# Mutating a minibinder against a bacterial SRPBCC domain protein

The binder covered one face of a β-sheet in the target, a bacterial SRPBCC domain-containing protein. Small side chains on this face lie among larger polar, charged and aromatic ones. The starting design, an 81-residue helical minibinder, met it with the end of helix 3, the following loop and helix 4.

Target sequence: MTVGYQRIKGLREQGQRRSGEYEASKSRTLPVSLTKLYRAFSQPRLQSQWLPDVTLAVRSATPNKYIHITWEDGTSVDAGFTSKARSKAQVAVQHRKLQSKEAANRMKQYWTERLDALAEMLAPGGNGKS

Starting binder sequence: SRVRRLMRAALDTLEDMREEENDPDVDSLYDKLEKIYDSDKVDKSALRSFLRKFKRFIADPDDDVDPTLVILMYRLEEYLQ

Co-folded model of the target and the binder:
């Protein structure tokens, strides 16, 4: 019996962009204006309401379009903003330079939870049930 | 080059989307970008035309667009600045 030759190639893991680096991406569409959504990321007072206890630095920003962030652990976060309608906008977040698939999975969950908190912060005041 | 790496990443993402669902808009974006990518040098006019179509696709109010595509769109736009 001949043992079959099996060629095993190093396939990219899900989320992996190059050797030793992983990415996590998450988006959310909210019933707010583009400008309001952008300000939630760009103004420290608003940012701290949905990203408490995070030390980050904005490296560069193009108003209402794009923000480049250095995260507290030295990883990178990019945020892109898209208008869907007059009062409907999407933010896309990509967290890069993560060191493992496990870290990417954790940050995907983290951003899911934080974007839910953002949605609550930006929701109209009071849930008036009539 | 950086722009070619960005185009490759966008093509890969669009191909993944084609495998999940048949969407003529995704097919059109893929074909247009692939033609630009296959050229020996980057045709910036063609890339600007592609980005106009890409932005309309991303701005569709009916669905969230894959966040990777959104980020790649803005990175390609920065290249053209």
């Amino acid at each position: 019996m001949t043992v079959g030759y099996q060629r095993i190639k190093g396939l990219r893991e899900q989320g992996q962009r190059r050797s030793g680096e992983y990415e996590a991406s998450k988006s959310r569409t909210l019933p707010v204006s583009l400008t309001k959504l952008y300000r939630a990321f760009s103004q420290p007072r608003l940012q701290s309401q949905w990203l408490p206890d995070v030390t980050l630095a904005v490296r560069s920003a193009t108003p209402n379009k794009y923000i480049h962030i250095t995260w507290e652990d030295g990883t990178s976060v990019d945020a892109g903003f898209t208008s869907k309608a007059r009062s409907k906008a999407q933010v896309a977040v990509q967290h890069r330079k993560l060191q493992s698939k496990e870290a990417a999975n954790r940050m995907k969950q983290y951003w899911t939870e934080r974007l839910d908190a953002l949605a609550e912060m930006l929701a109209p005041g009071g849930n008036g049930k009539s | 080059s950086r722009v070619r790496r960005l185009m490759r990443a966008a093509l890969d993402t669009l191909e993944d989307m084609r495998e999940e669902e048949n969407d003529p808009d995704v097919d059109s974006l893929y074909d247009k970008l692939e033609k630009i990518y296959d050229s020996d040098k980057v045709d910036k006019s063609a890339l600007r035309s592609f980005l106009r179509k890409f932005k309309r696709f991303i701005a569709d109010p009916d669905d969230d667009v894959d966040p990777t595509l959104v980020i790649l769109m803005y990175r390609l736009e920065e290249y053209l600045q």

All structures and outcomes were computed rather than measured, with each effect judged by comparing predicted interfaces. Every variant was made from, and compared with, the best design so far, called the reference. Mutated residues always belong to the binder.

## Ile58 to Leu and Asp64 to Phe

This variant ranked far below the starting design. Leu58 kept the backbone hydrogen bond to target Lys84 but lost isoleucine's packing on target Thr82, and Phe64 could not replace aspartate's hydrogen bond to target Thr29. The binder shifted, losing further loop contacts.

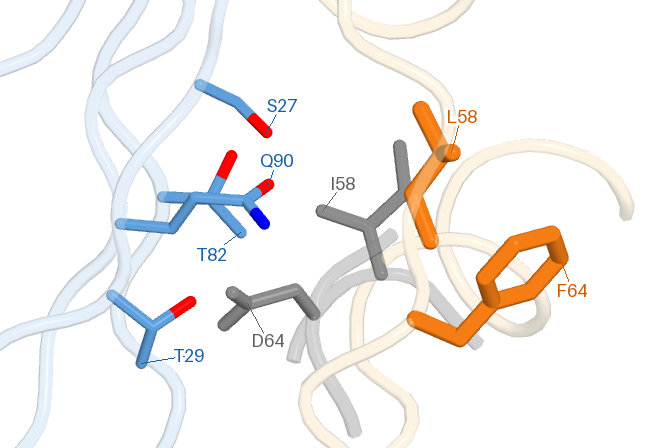
Ile58 to Leu and Asp64 to Phe near target Thr29 and Thr82, with old side chains gray, new ones orange and target residues blue. These views use one predicted model apiece and draw its polar contacts as dashes; a bond that most other predictions lack is treated as absent in the text.

## Val65 to Leu and Tyr74 to Glu

Predicted affinity fell steeply. No reliable binding pose emerged, so the new contacts are unknown. Val65 had made a backbone hydrogen bond to target Gln90, and Tyr74 had lain against target Lys65, Tyr66 and Gly80, a patch that a charged glutamate probably covers poorly.

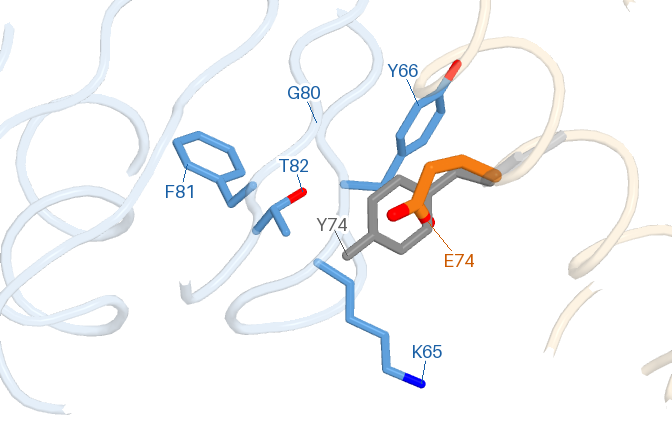
Tyr74 to Glu, laid onto the earlier pose, near target Lys65, Tyr66 and Gly80.

## Asp64 to Met

On its own, this mutation ranked far lower. Methionine found no stable partner in place of target Thr29, and the backbone bonds from binder Asp63 and Val65 to target Lys84 and Gln90 disappeared. The aspartate's hydrogen bond may therefore position the surrounding loop.

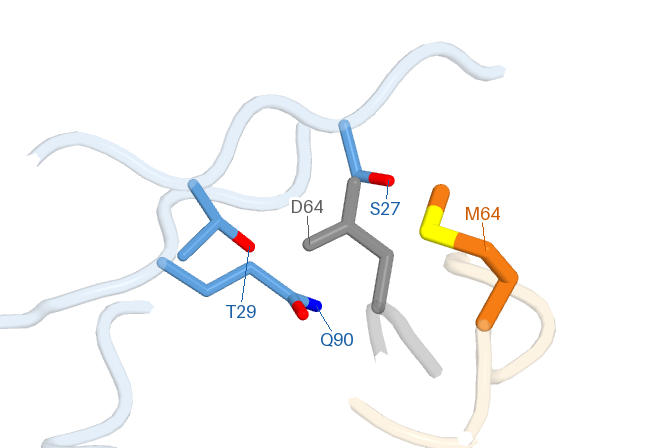
Asp64 to Met near target Ser27, Thr29 and Gln90.

## Asp60 to Asn and Val65 to Ile

The ranking hardly moved, and the reference stayed. Both loop positions kept their hydrogen bonds, to target Lys84 and Gln90 respectively. These involve the backbone, which presumably explains why similar side chains were tolerated.

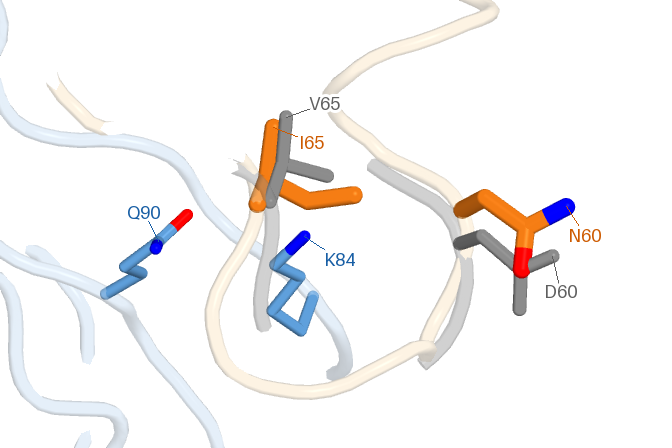
Asp60 to Asn and Val65 to Ile beside target Lys84 and Gln90.

## Ala9 to Asp, Glu19 to Arg and Ile58 to Val

Predicted affinity rose, and this variant became the reference. On helix 1, where alanine had lacked a partner, Asp9 formed salt bridges with target Arg17 and Arg18. Val58 preserved isoleucine's contacts, and position 19 still had no steady partner. The charge pairing is a plausible cause, although it was not tested alone.

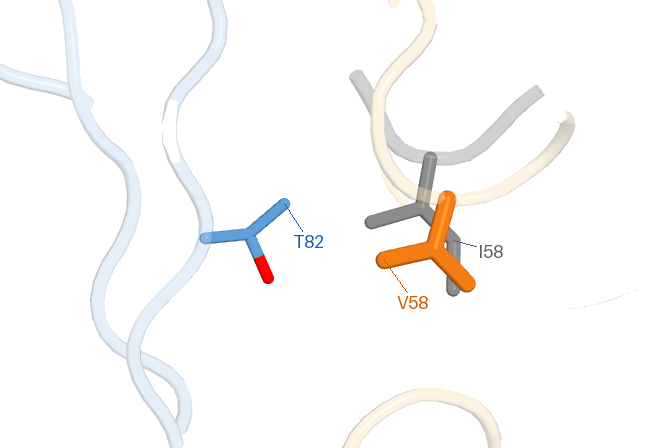
Ile58 to Val beside target Thr82.

## Glu78 to Phe

This single mutation ranked higher and was carried forward. Glutamate had touched target Tyr66 and hydrogen-bonded to target His68, whereas phenylalanine rested on target Thr62 and Tyr66. Covering this surface with a ring apparently outweighed the lost polar bond.

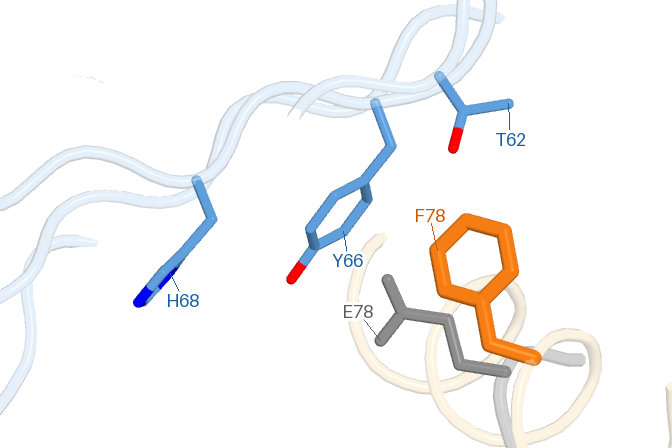
Glu78 to Phe among target Thr62, Tyr66 and His68.

## Asp64 to Glu and Arg75 to His

Predicted affinity was essentially unchanged, so neither mutation was kept. Glu64 retained the bond to target Thr29 and added one to target Ser27, suggesting that a longer acid also fits. His75 hydrogen-bonded to target Tyr66 and removed a positive charge near target Arg96, without net benefit to the pair.

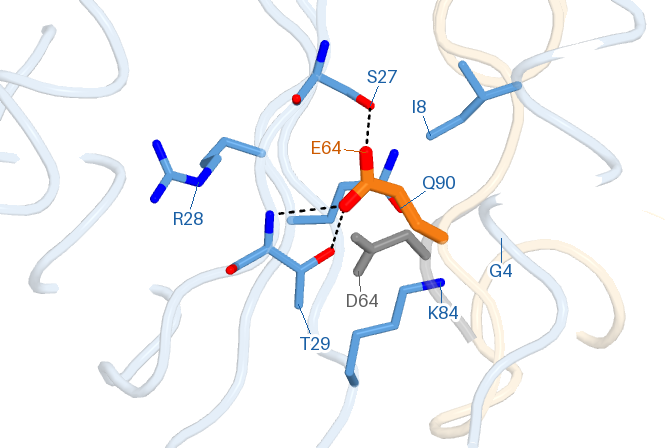
Asp64 to Glu near target Ser27, Arg28 and Thr29.

## Glu77 to Pro

The variant dropped far down the ranking. The salt bridge to target Lys65 vanished, and in a shifted pose binder Ile71 and Phe78 left target Tyr66. Proline also lacks the amide hydrogen that a helix needs, so distortion of helix 4 may have compounded the lost charge.

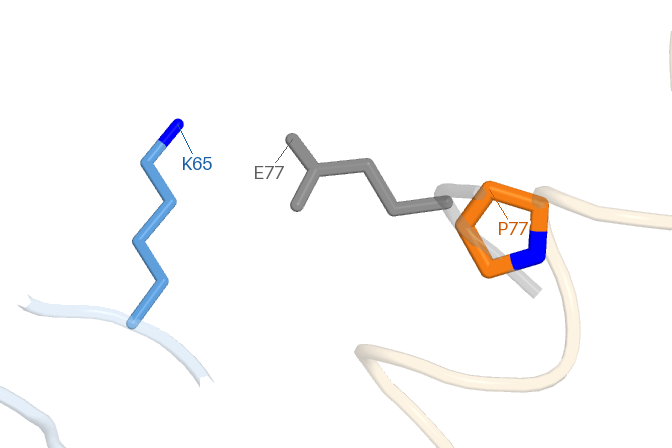
Glu77 to Pro beside target Lys65.

## Asp64 to His and Ile71 to Phe

A large fall in predicted affinity followed. His64 bonded to target Ser27 instead of Thr29. Phe71, on helix 4, still covered target Asp78, Ala79 and Gln94 but lost target Tyr66 as the binder moved. The ring may be too bulky, though the loss of Asp64 could suffice.

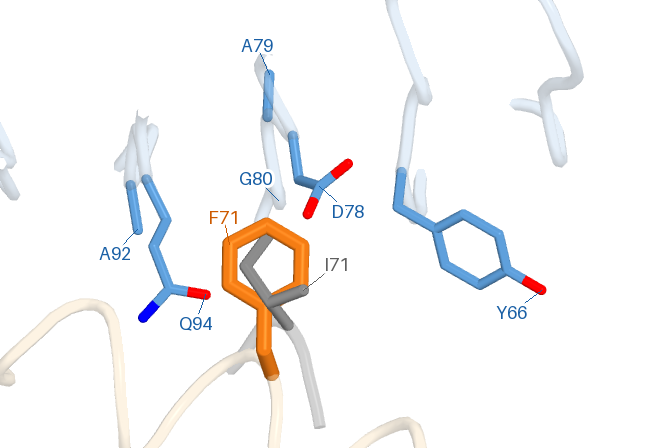
Ile71 to Phe among target Tyr66, Asp78, Ala79 and Gln94.

## Arg8 to Glu, Pro67 to Asn and Glu77 to Gln

Together these ranked far lower. Glu8 gained contact with target Arg18, but neutral Gln77 only grazed target Lys65. Asn67 hydrogen-bonded to target Ser27 while giving up proline's packing on target Ser25 and Lys26. Backbone bonds to target Lys84 and Gln90 also broke, suggesting that the preceding loop was displaced.

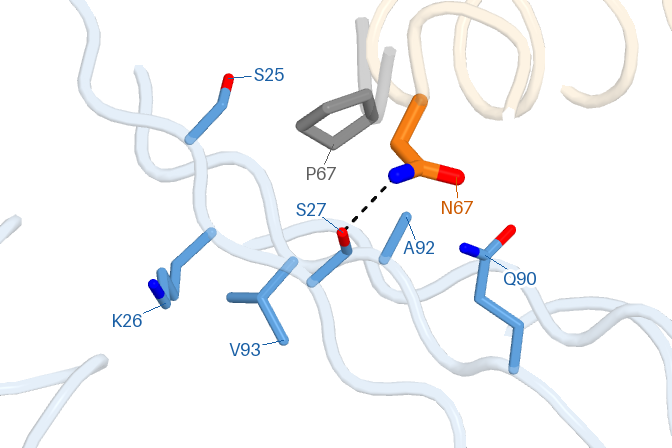
Pro67 to Asn near target Ser25, Lys26, Ser27 and Ala92.

## Asp9 to Glu and Phe78 to Ile

Predicted affinity fell. Asp9 had only brushed target Arg17 in the reference, and Glu9 lay near the like-charged target Glu23. Ile78 kept target Tyr66 but no longer reached target Thr62. Either repulsion or reduced coverage could account for the decline.

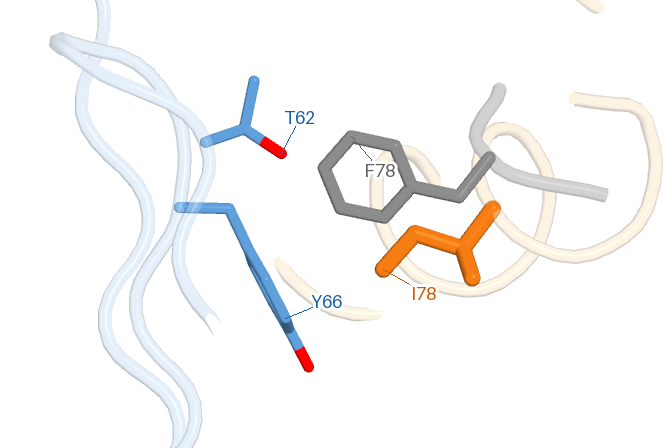
Phe78 to Ile beside target Thr62 and Tyr66.

## Pro61 to Ala and Ile71 to Met

This pair ranked below the reference. The backbone bond at position 61 moved from target Lys88 to Lys84. Met71 retained isoleucine's partners, but the pose shifted and binder Tyr74 lost target Tyr66. Both replacements are more flexible, which may have loosened the fit.

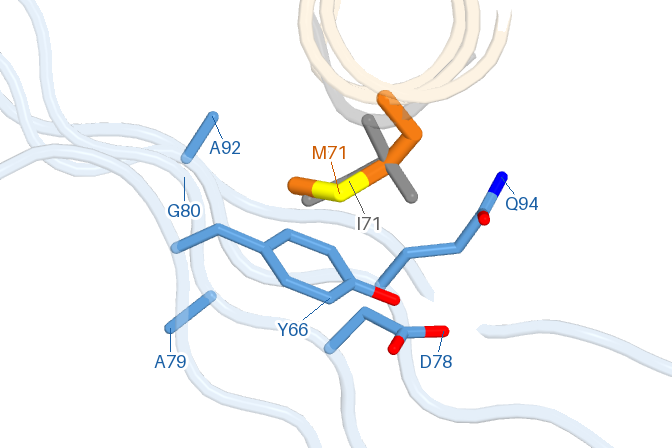
Ile71 to Met among target Tyr66, Asp78, Ala92 and Gln94.

## Asp12 to Gln and Val58 to Asn

The variant ranked level with the reference and was not adopted. Position 12 remained at the margin of the interface. Asn58 exchanged packing on target Thr82 for hydrogen bonds to target Thr82 and Lys84, perhaps offsetting contacts lost elsewhere as the binder shifted.

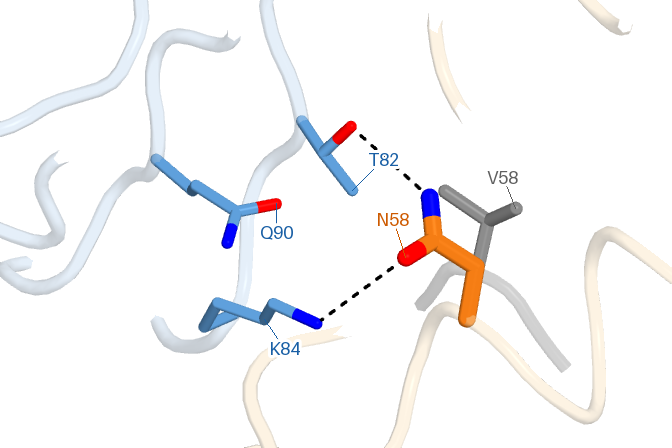
Val58 to Asn near target Thr82, Lys84 and Gln90.

## Asp60 to Gly, Asp63 to Asn and Asp64 to Leu

Predicted affinity dropped sharply. Gly60 kept its backbone bond to target Lys84, but Asn63 scarcely reached that residue. Leu64 lost target Thr29, as methionine had, so a hydrophobic side chain at this position is again a likely contributor.

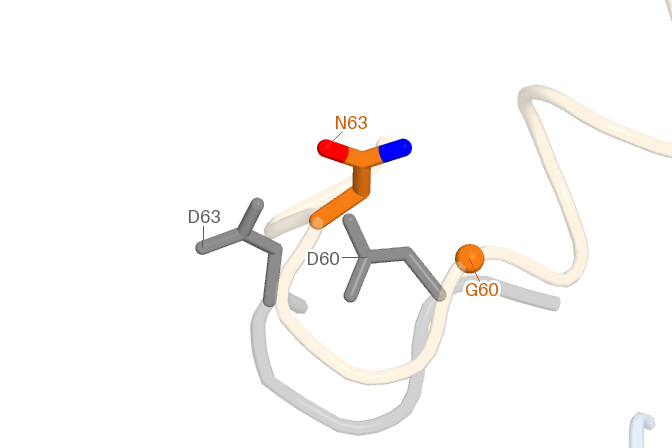
Asp60 to Gly and Asp63 to Asn, with no target residue close enough to be drawn.

## Pro61 to Lys, Ile71 to Pro and Tyr74 to Ala

The triple variant ranked much lower. Lys61 lost the backbone bond to target Lys88, Pro71 lost target Tyr66 and Ala79, and Ala74 kept only target Tyr66. Shrinking these helix 4 side chains probably left the sheet poorly covered, and proline may have bent the helix.

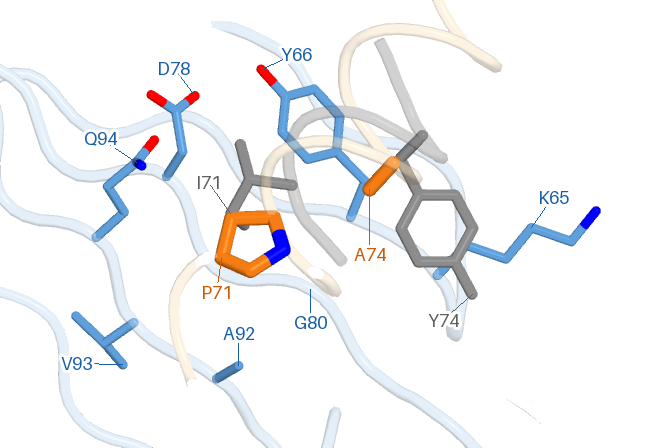
Ile71 to Pro and Tyr74 to Ala near target Lys65, Tyr66, Asp78 and Gly80.

## Val70 to Gln

This mutation lowered predicted affinity. Valine had sat against target Gly80 and Ala92. Glutamine left Gly80 and hydrogen-bonded to target Gln90, which lost its bond to binder Val65. A compact nonpolar side chain seems better suited to this flat spot.

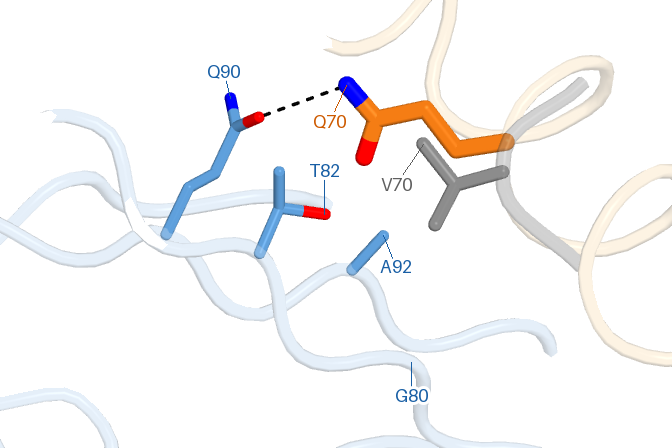
Val70 to Gln among target Gly80, Gln90 and Ala92.

## Pro67 to Ala and Tyr74 to Asn

The pair ranked well beneath the reference, a large loss. Ala67 kept proline's contacts except target Ser27, whereas Asn74 made only glancing contact with the patch that tyrosine had covered. Removal of the ring is the likelier cause, although it was not isolated.

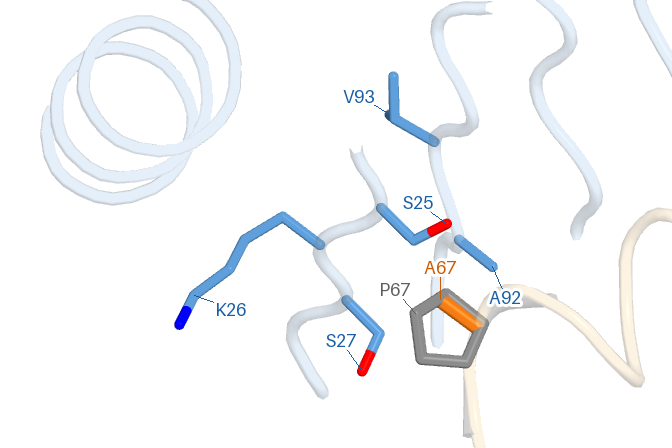
Pro67 to Ala near target Ser25, Lys26, Ser27 and Ala92.

## Arg8 to Leu and Tyr74 to Phe

The variant ranked higher and became the reference. Phe74 gave up tyrosine's hydrogen bond to the backbone of target Phe81 but extended its packing to target Phe81 and Thr82, so the ring appears to matter more than the hydroxyl. Unlike arginine, Leu8 settled against target Tyr5 and Arg18, and binder Leu11 also reached Tyr5 in the shifted pose. Either mutation could have contributed.

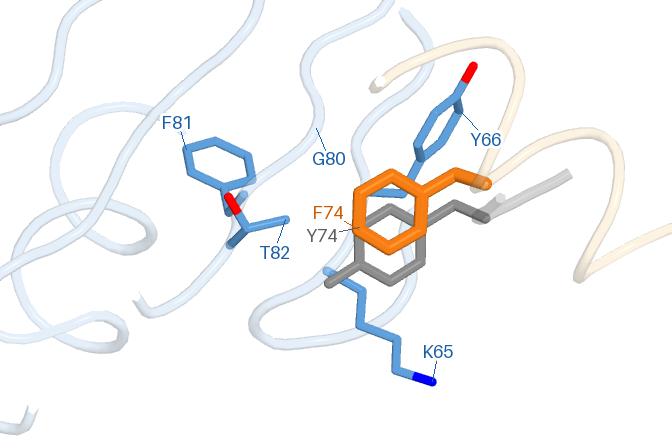
Tyr74 to Phe among target Lys65, Tyr66, Gly80, Phe81 and Thr82.

## Glu20 to Ala, Asp60 to Gln and Asp63 to Pro

Predicted affinity held steady, and the reference was retained. Ala20 lost a marginal contact with target Gln14. Gln60 kept its backbone bond to target Lys84, while Pro63 did not. A new salt bridge between binder Asp62 and target Lys88 may have balanced the losses.

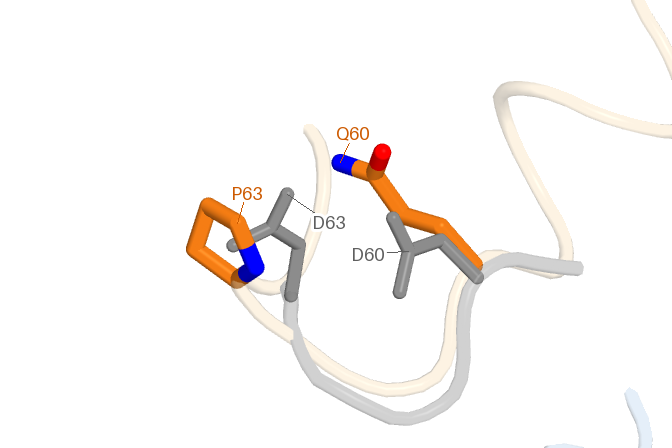
Asp60 to Gln and Asp63 to Pro, with no target residue near enough to be drawn.

## The final design

The best design combined Arg8 to Leu, Ala9 to Asp, Glu19 to Arg, Ile58 to Val, Tyr74 to Phe and Glu78 to Phe. It ranked far above the start, with a confidently predicted interface in which helices 1 and 2 also engaged the target's N-terminal region.

Final binder sequence: SRVRRLMLDALDTLEDMRREENDPDVDSLYDKLEKIYDSDKVDKSALRSFLRKFKRFVADPDDDVDPTLVILMFRLEFYLQ

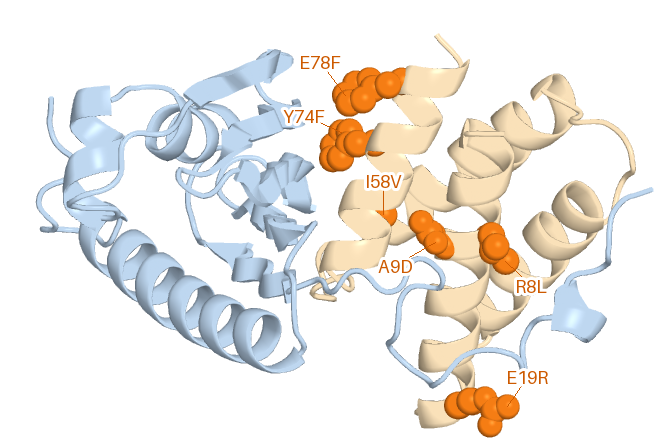
The final complex, with the target pale blue, the binder pale orange and side chains that differ from the start as orange spheres.

## What the target wants from a binder

The predictions favored a largely nonpolar face on binder helix 4: Pro67 against target Ser25 to Ser27, compact Val70 on target Ala92, Ile71 in the middle of the sheet, and aromatic rings at 74 and 78 beside target Tyr66. They also favored an acid at binder position 64 for target Thr29, and Glu77 opposite target Lys65. On helix 1, Leu8 near target Tyr5 and Asp9 near target Arg17 accompanied gains. Binder positions 58, 60, 63 and 65, which bonded through the backbone, tolerated some substitutions.

The models argued against hydrophobic residues at binder position 64, glutamine at 70, small or polar replacements for the ring at 74, and new prolines within helix 4. The evidence was most direct at positions 64, 70, 77 and 78, where mutations were tested singly.